# An antibody Fv against a non-heme iron oxygenase ferredoxin subunit

The target is the ferredoxin subunit of a non-heme iron oxygenase from Bdellovibrionota, possibly a single domain of that protein.

Target sequence: MEYKVARVDQVEPGSCLAVNAGDFELVLFCHADGSYSALEDCCSHADVQLSLGTFENGEIECVAHGARFDARTGKALCMPAVKAVASYQVKIVDQDIFIVLPN

Starting Fv: VH: EVKLLESGGGLVQPGGSQKLSCAASGFPFEYFHMSWVRQAPGKGLEWIGEIRSYGGDTNYTPSLKDKFIISRDNAKNTLYLQMSKVRSEDTALYYCARRLYGSPKYWGQGTTLTVSS VL: DIVMTQAAFSNPVTLGTSASISCRSSKSVSPGDGLSLLYWYLQKPGQSPQLLIYQYSNRLSGVPDRFSSSGSGTDFTLRISRVEAEDVGVYYCAQKYLVLLTFGGGTKLEIK

In silico complex, binder last:
Amino acid sequence: MEYKVARVDQVEPGSCLAVNAGDFELVLFCHADGSYSALEDCCSHADVQLSLGTFENGEIECVAHGARFDARTGKALCMPAVKAVASYQVKIVDQDIFIVLPN
Amino acid sequence: EVKLLESGGGLVQPGGSQKLSCAASGFPFEYFHMSWVRQAPGKGLEWIGEIRSYGGDTNYTPSLKDKFIISRDNAKNTLYLQMSKVRSEDTALYYCARRLYGSPKYWGQGTTLTVSS
Amino acid sequence: DIVMTQAAFSNPVTLGTSASISCRSSKSVSPGDGLSLLYWYLQKPGQSPQLLIYQYSNRLSGVPDRFSSSGSGTDFTLRISRVEAEDVGVYYCAQKYLVLLTFGGGTKLEIK
């Protein structure tokens, strides 16, 4: 299923946005190159919102203990994080941003 | 309309084993982290542990770690709690829960386990 | 483990007045930058617990704004302004600073 979560003008390059898609609580990233990615909005180490963290150079840093994740893939990049977070496909249709979720 | 229905409670002999189930519906179960919490009669809430959707990792209250095993069957939308070597202090109402940011948010009605003396 | 301590009973309150419920942790649950990994639950008689407030004093949708959380580090307070009959029950604080969640012992809200 595809959920409209935002318009392109709601998130600038180099920033991220907390979004809801049905029951899913996600973080949407707009990368410096204008491409998009989405992760589960929950740090796998401290269970805080990743969207509250610092997004730089394609990486999201959790505010709680400084765990870093690849914002495209959700892979854990440094201690204390060991486990990845889930990632989801993003689709753009005209000015609308959709996230693709399972039925 | 998140719905969680616990089952498998009832009367168990001390030293016995029991497996509790939680049937989930109204959400895509395999993508959500799940938790077990119990409440002994007249007592407060006690977190048992959790299981993550991504990777399937588990965490437990340390005193329960070797006694309880949390598992899930995503094809059946079911969360499990396997208990071994039960004692009278394990008598409680057992809740299944879906997490929000690490904490139980959506709770079932619970299933009662009674360990006879 | 981080131990969460609550008094078993609040001071009885008159309907329409304010109540406060205290919670103390044995270690800080505030990793910094104003974040506190603290949660508040209400368990009404005969019901499953319900989450009221999660991290950063965030009220869940549908929880009245007369519920608020304050404090930091090791000392936290849930305030209930204009207490209503429906607020009767046991209030639990909880923390999940890392991987382990622990509940306080619960505080019963009493109405005069």
């Amino acid at each position: 299923m595809e959920y409209k979560v935002a318009r392109v003008d709601q998130v600038e390059p180099g920033s991220c946005l907390a979004v809801n898609a049905g029951d899913f609580e996600l973080v949407l990233f707009c990368h410096a190159d204008g491409s998009y990615s989405a992760l589960e909005d929950c740090c796998s180490h401290a269970d805080v919102q990743l969207s509250l963290g610092t997004f730089e150079n394609g990486e999201i840093e959790c505010v709680a203990h400084g765990a870093r994740f690849d914002a495209r893939t959700g892979k854990a990049l440094c201690m204390p994080a060991v486990k990845a977070v889930a990632s989801y496909q993003v689709k753009i249709v005209d000015q609308d941003i959709f996230i693709v979720l399972p039925n | 309309e998140v719905k969680l229905l616990e089952s498998g409670g009832g009367l168990v002999q001390p030293g016995g084993s029991q497996k509790l189930s939680c049937a989930a519906s109204g959400f895509p179960f395999e993508y959500f982290h799940m938790s077990w919490v119990r409440q002994a009669p007249g007592k407060g809430l006690e977190w048992i542990g959790e299981i993550r959707s991504y990777g399937g990792d588990t965490n437990y209250t340390p005193s329960l770690k070797d006694k309880f095993i949390i598992s899930r069957d995503n094809a059946k939308n079911t969360l499990y709690l396997q208990m071994s070597k039960v004692r009278s202090e394990d008598t409680a109402l057992y809740y299944c829960a879906r997490r929000l940011y690490g904490s139980p948010k959506y709770w079932g009605q619970g299933t009662t386990l009674t360990v006879s003396s | 483990d981080i131990v969460m301590t609550q008094a078993a009973f609040s001071n009885p309150v008159t309907l329409g007045t304010s109540a406060s419920i205290s919670c103390r942790s044995s270690k800080s649950v505030s990793p910094g930058d104003g974040l506190s990994l603290l949660y508040w639950y209400l368990q009404k008689p005969g019901q499953s617990p319900q989450l009221l407030i999660y991290q950063y004093s965030n009220r869940l949708s549908g929880v009245p704004d007369r519920f608020s959380s304050s404090g930091s580090g090791t000392d936290f307070t849930l305030r209930i302004s204009r207490v209503e009959a429906e607020d009767v029950g046991v209030y639990y604080c909880a923390q999940k600073y890392l991987v382990l969640l622990t509940f306080g012992g619960g505080t019963k809200l009493e109405i005069k």

The site lies mostly in target loops, with some strand residues and the helical Leu52, and mixes acidic, polar and nonpolar side chains. Numbering runs sequentially along each chain, without an antibody scheme, and binder residues are marked VH or VL.

All structures and outcomes here come from computation, and none from measurement. Each variant is built on the parent, the best design so far, and compared with it.

## VH arginine 99 to histidine, VL proline 31 to arginine

The first variant changes VH arginine 99 to histidine and VL proline 31 to arginine. Predicted affinity worsens. CDR-H3 gives up a positive charge, while CDR-L1 gains one and loses a rigid ring. Neither the starting Fv nor the variant docks reliably, so contacts cannot explain the difference.

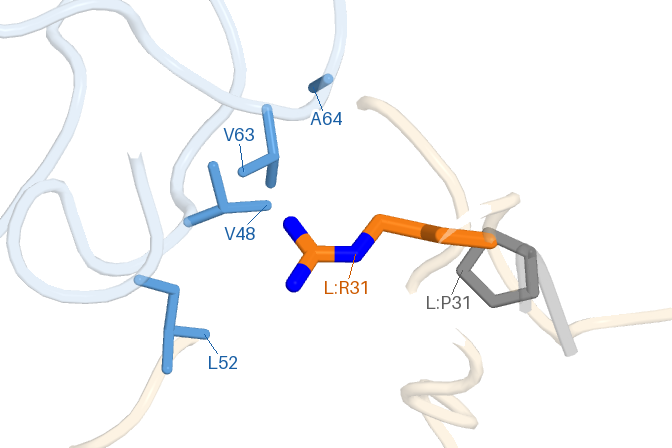
VL proline 31 to arginine near target Val48, Leu52, Val63 and Ala64, with the old binder laid onto the new pose, the old side chain gray, the new one orange and target residues blue. Each close-up shows one of several predicted models, with close polar atoms joined by dashes; the discussion ignores those that don't recur across predictions.

## VH arginine 98 to tyrosine, VL tyrosine 56 to methionine

On changing VH arginine 98 to tyrosine and VL tyrosine 56 to methionine, computed affinity decreases. CDR-H3 trades a cation for an aromatic ring, and CDR-L2 trades a ring for a flexible chain. The pose stays uncertain, leaving the cause open.

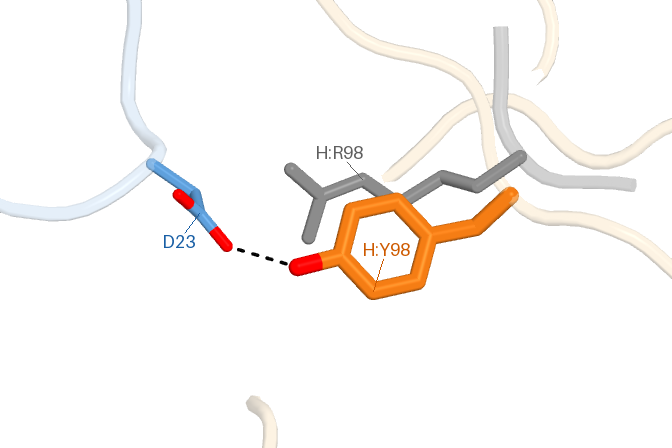
VH arginine 98 to tyrosine, with target Asp23.

## VH arginine 52 to asparagine

Consider VH arginine 52 to asparagine, which is predicted to weaken binding. This lone mutation makes a long, charged CDR-H2 side chain short and neutral. Losing a cation may be costly against an acidic surface, but there is no dependable pose to confirm it.

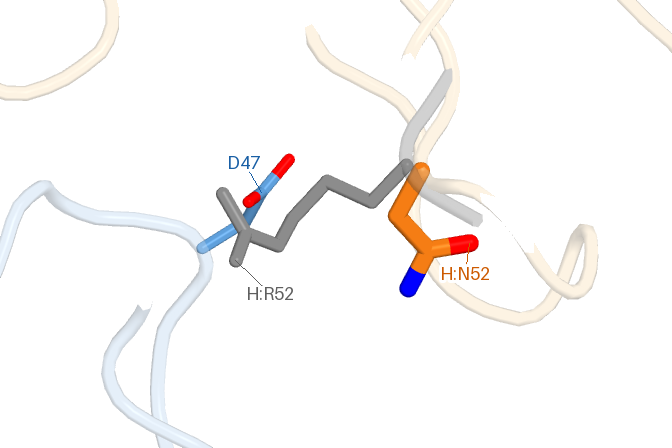
VH arginine 52 to asparagine near target Asp47, with the old binder laid onto the new pose.

## VL leucine 37 to phenylalanine, VL glutamine 55 to isoleucine

With VL leucine 37 to phenylalanine and VL glutamine 55 to isoleucine, the Fv is expected to bind less well than its parent. CDR-L1 gains an aromatic ring and CDR-L2 loses a polar amide. Docking remains unresolved and offers no explanation.

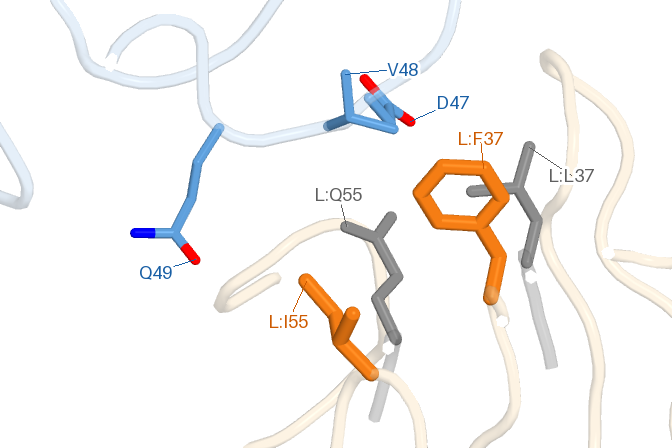
VL leucine 37 to phenylalanine and glutamine 55 to isoleucine, with target Asp47, Val48 and Gln49.

## VL tyrosine 56 to phenylalanine, VL lysine 96 to asparagine

Carrying VL tyrosine 56 to phenylalanine and VL lysine 96 to asparagine, the Fv is modelled as a weaker binder. The mutations remove a hydroxyl from CDR-L2 and a positive charge from CDR-L3. Without a settled pose, neither loss can be tied to a contact.

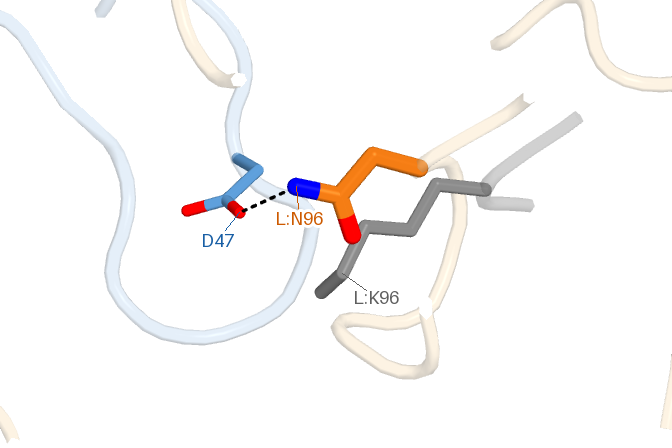
VL lysine 96 to asparagine, with target Asp47.

## VL leucine 37 to tyrosine, VL leucine 98 to isoleucine

The variant combining VL leucine 37 to tyrosine with VL leucine 98 to isoleucine is predicted to be the stronger binder. A credible pose now emerges: VL Tyr37 hydrogen-bonds to target Gln49, and VL Ile98 rests against target Ala46.

Tyrosine offers a hydroxyl to the glutamine amide, which neither leucine nor the earlier phenylalanine can do. That may help fix the orientation, although the two mutations share the credit. Both carry forward.

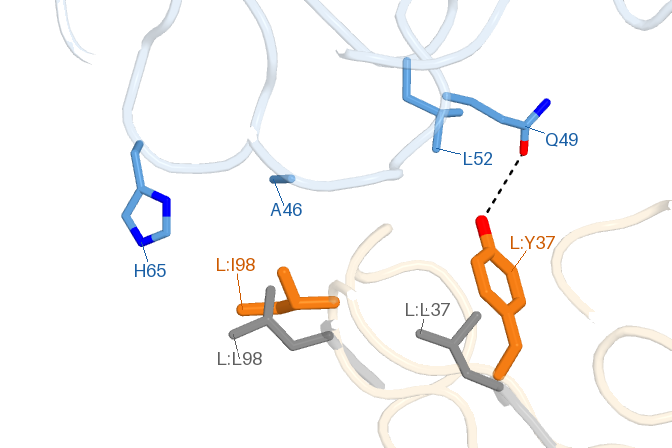
VL leucine 37 to tyrosine and leucine 98 to isoleucine near target Ala46, Gln49, Leu52 and His65, with the old binder laid onto the new pose.

## VH threonine 58 to valine

The next variant changes VH threonine 58 to valine. Predicted affinity improves. A methyl replaces a hydroxyl in CDR-H2, and neither side chain makes lasting contact with the target.

Nearby, VH Arg52 switches its salt bridge from target Asp47 to Glu40, and VH Tyr54 stops packing against target Ala84 and Val85. The benefit therefore seems indirect, perhaps arising from how the loop sits. Valine joins the parent.

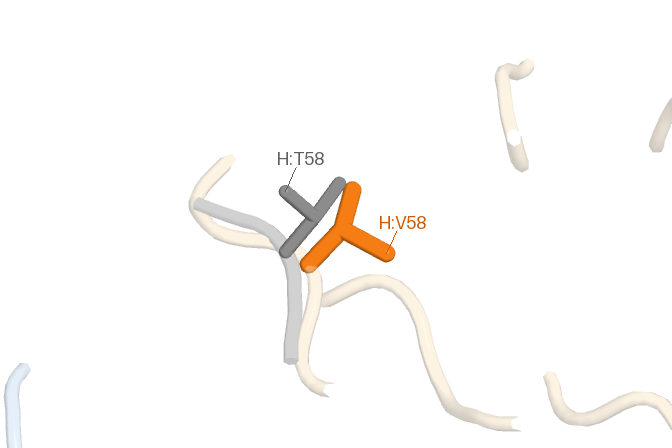
VH threonine 58 to valine, with no target residue near enough to draw.

## VH arginine 98 to serine, VH tyrosine 101 to histidine

On changing VH arginine 98 to serine and VH tyrosine 101 to histidine, computed affinity falls sharply. In the parent, VH Arg98 lies against target Asp23 and forms a salt bridge with it, while VH Tyr101 makes a backbone hydrogen bond to target Glu25. The variant has no reliable pose.

Serine has neither the reach nor the charge for that bridge. Histidine could in principle keep a backbone bond, but its share of the loss is unknown.

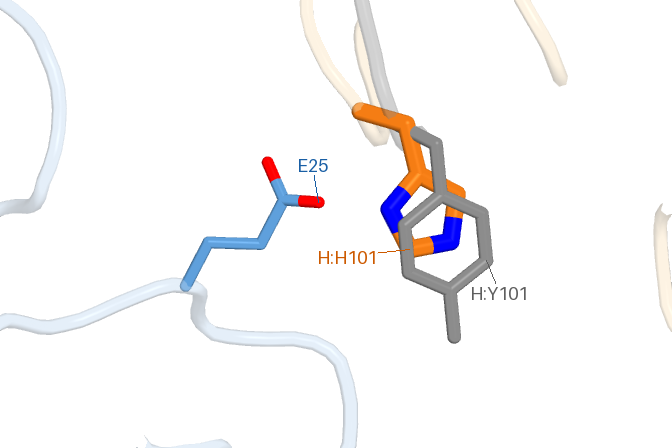
VH tyrosine 101 to histidine, with target Glu25.

## VH tyrosine 31 to lysine, VL valine 99 to arginine

Consider VH tyrosine 31 to lysine with VL valine 99 to arginine, a pair predicted to weaken binding greatly. The parent's VH Tyr31 nestles against target Phe24, Tyr88 and Pro102, and VL Val99 against target Ala46 and Asp47. With both replaced, docking becomes uncertain.

Long, charged chains probably substitute poorly for these packing groups. Adding positive charge is evidently not sufficient, even beside an aspartate.

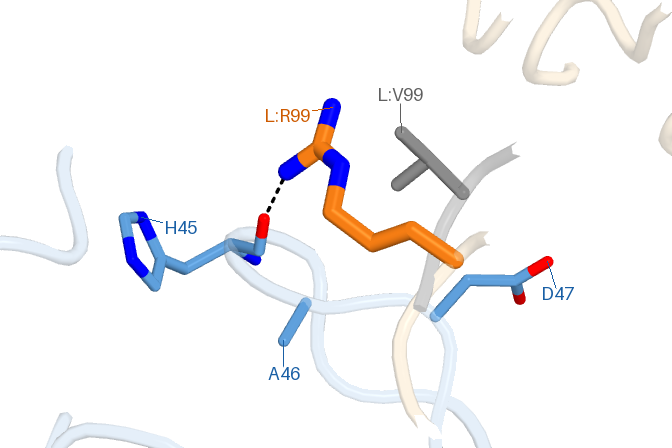
VL valine 99 to arginine, with target His45, Ala46 and Asp47.

## VH tyrosine 31 to glutamine, VH tyrosine 106 to arginine

With VH tyrosine 31 to glutamine and VH tyrosine 106 to arginine, the Fv falls far below its parent in expected binding. The pose again loses definition. Glutamine lacks the ring that meets target Phe24, Tyr88 and Pro102, and arginine displaces a tyrosine that both hydrogen-bonds to and packs against target Asp23. Either loss could be responsible.

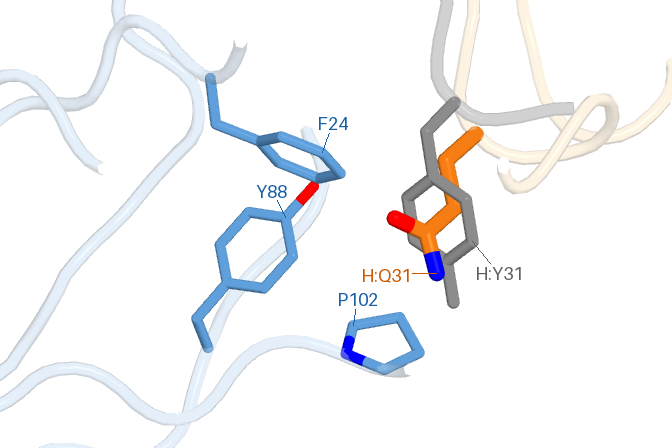
VH tyrosine 31 to glutamine, with target Phe24, Tyr88 and Pro102.

## VH tyrosine 31 to phenylalanine, VL leucine 35 to isoleucine

Carrying VH tyrosine 31 to phenylalanine and VL leucine 35 to isoleucine, the Fv is modelled as a weaker binder. VH Phe31 keeps the packing against target Phe24, Tyr88 and Pro102, suggesting that the ring suffices for those contacts.

VL residue 35 moves from target Ala64 to Gln49 and Leu52, and VL Tyr37 loses its hydrogen bond to Gln49. New packing, of VH Tyr101 on target Glu25 and VL Asp33 on target Leu52, does not compensate. The CDR-L1 rearrangement is a plausible cause, though the missing VH hydroxyl may contribute.

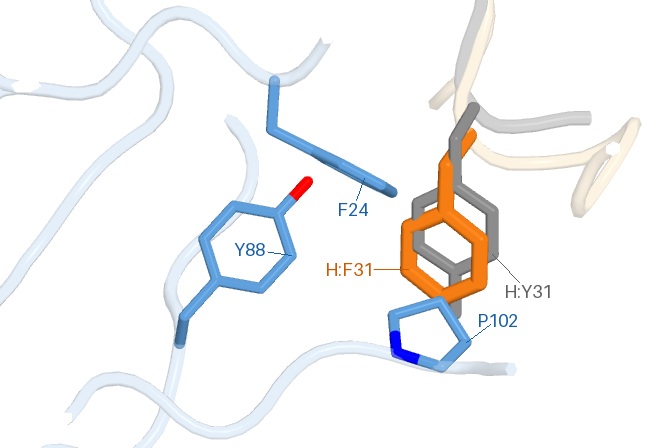
VH tyrosine 31 to phenylalanine, with target Phe24, Tyr88 and Pro102.

## VL glycine 34 to proline, VL isoleucine 98 to leucine

The variant combining VL glycine 34 to proline with VL isoleucine 98 to leucine is predicted to be much the stronger binder. VL Gly34 only grazes target Val48 and Leu52, whereas proline packs against Leu52 and Val63. VL Leu98, the starting residue restored, exchanges packing on target Ala46 for light contact with Ala46, Asp47, Val48, Ala64 and His65.

VL Lys96 gains a hydrogen bond to the target Asp47 backbone. Meanwhile VH Arg52 loses one to the target Cys43 backbone, and VL Val99 leaves target Ala46. Proline supplies nonpolar surface and may stiffen CDR-L1, but its effect is not separated from leucine's. Both carry forward.

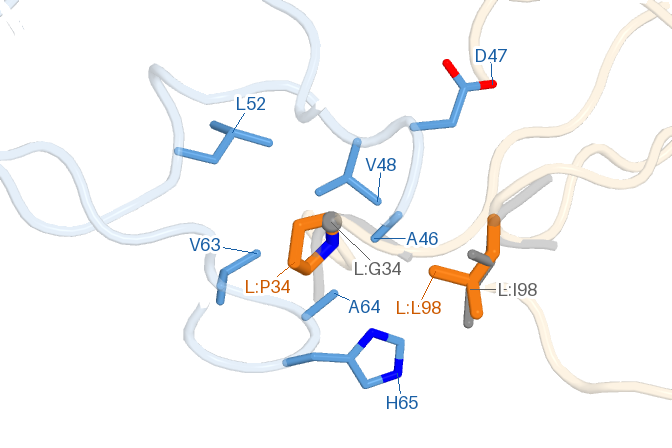
VL glycine 34 to proline and isoleucine 98 to leucine, with target Ala46, Asp47, Val48, Leu52, Val63, Ala64 and His65.

## VL leucine 35 to arginine

The next variant changes VL leucine 35 to arginine. Predicted affinity worsens. Leucine packs against target Ala64, while arginine merely brushes target Val48, and VL Lys96 loses its bond to the target Asp47 backbone. Since isoleucine also left Ala64, this position seems to need leucine's shape as well as its nonpolar character.

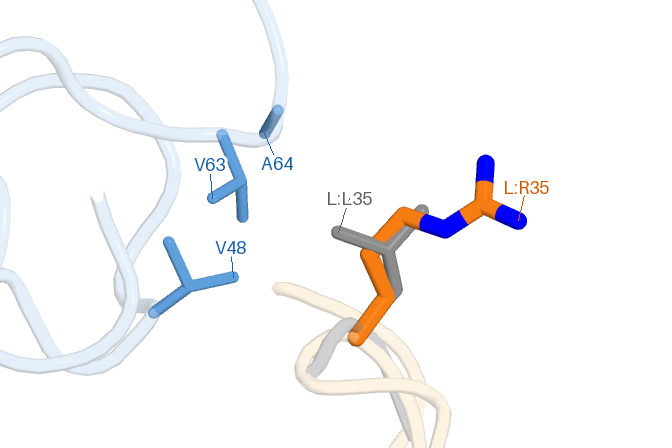
VL leucine 35 to arginine, with target Val48, Val63 and Ala64.

## VH arginine 52 to asparagine, VL leucine 98 to tryptophan

On changing VH arginine 52 to asparagine and VL leucine 98 to tryptophan, computed affinity drops steeply. VH Arg52 forms a salt bridge with target Glu40 and packs against Ser44; asparagine loses the bridge and scarcely reaches Ser44.

VL Trp98 replaces leucine's light contacts with packing on target Ala64, which VL Leu35 relinquishes, possibly crowded out. VH Tyr54 shifts from target Ala86 to Lys83, and VH Pro28 leaves target Asn103. The asparagine alone was unfavorable in the starting Fv, but both mutations may matter here.

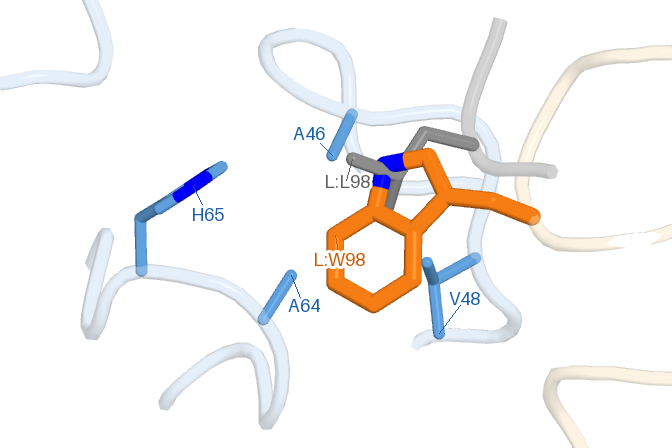
VL leucine 98 to tryptophan, with target Ala46, Val48, Ala64 and His65.

## VH aspartate 57 to leucine, VL tyrosine 37 to histidine

Consider VH aspartate 57 to leucine with VL tyrosine 37 to histidine, a pair predicted to weaken binding greatly. VH residue 57 stays peripheral: aspartate skims target Ser44 and Lys83, and leucine only Ser44. VL His37, shorter than tyrosine, loses the hydrogen bond to target Gln49 and finds no stable substitute. VL Lys96 also loses its bond to the target Asp47 backbone.

VH His33 gains a hydrogen bond to target Glu40, VH Arg52 a salt bridge with target Asp47, and VL Val99 packing on target Ala46. The lost bonds may outweigh these gains, though neither mutation is tested alone.

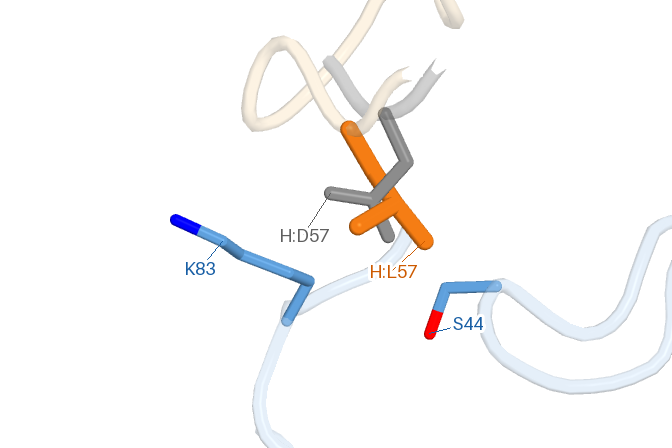
VH aspartate 57 to leucine, with target Ser44 and Lys83.

## What the target wants from a binder

The best design carries VH threonine 58 to valine, VL glycine 34 to proline and VL leucine 37 to tyrosine. Its modelled interface is well defined, and its predicted binding far exceeds that of the starting Fv.

Final Fv: VH: EVKLLESGGGLVQPGGSQKLSCAASGFPFEYFHMSWVRQAPGKGLEWIGEIRSYGGDVNYTPSLKDKFIISRDNAKNTLYLQMSKVRSEDTALYYCARRLYGSPKYWGQGTTLTVSS VL: DIVMTQAAFSNPVTLGTSASISCRSSKSVSPGDPLSYLYWYLQKPGQSPQLLIYQYSNRLSGVPDRFSSSGSGTDFTLRISRVEAEDVGVYYCAQKYLVLLTFGGGTKLEIK

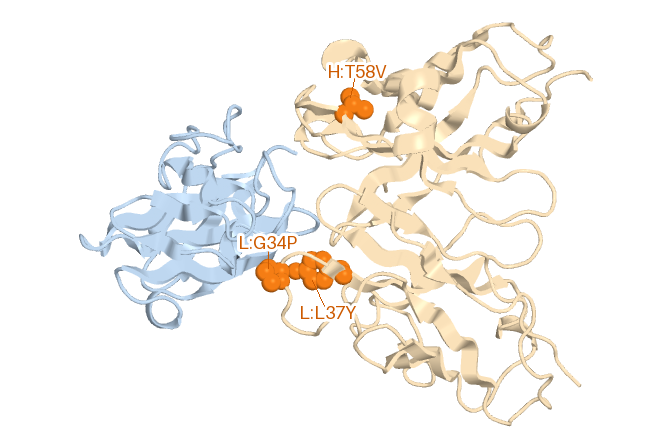
The whole final complex, with the target pale blue, the binder pale orange and side chains that differ from the start as orange spheres.

The predictions favor cations placed to meet particular target carboxylates: VH Arg98 at Asp23, VH Arg52 at Glu40, and VH Arg99 and VL Lys96 at Asp47. VH Glu50 also lies near Asp47, a possible repulsion that remains untested.

They favor an aromatic ring at VH 31 against target Phe24, Tyr88 and Pro102, flanked by VH Pro28 and Phe32. Tyrosines at VH 106 and VL 37 supply hydrogen bonds to target Asp23 and Gln49, respectively. Modest nonpolar side chains complete the fit: VL Pro34 against target Leu52 and Val63, VL Leu35 against target Ala64, and VL Leu98 and Val99 beside the target loop bearing Asp47. Valine is preferred to threonine at VH 58, outside the contact surface.

The predictions disfavor removing the salt-bridging cations, putting charged or polar chains in place of packing residues, shortening VL Tyr37 and enlarging VL Leu98. Most of these cautions rest on paired mutations, so they apply more firmly to the combinations than to any one residue.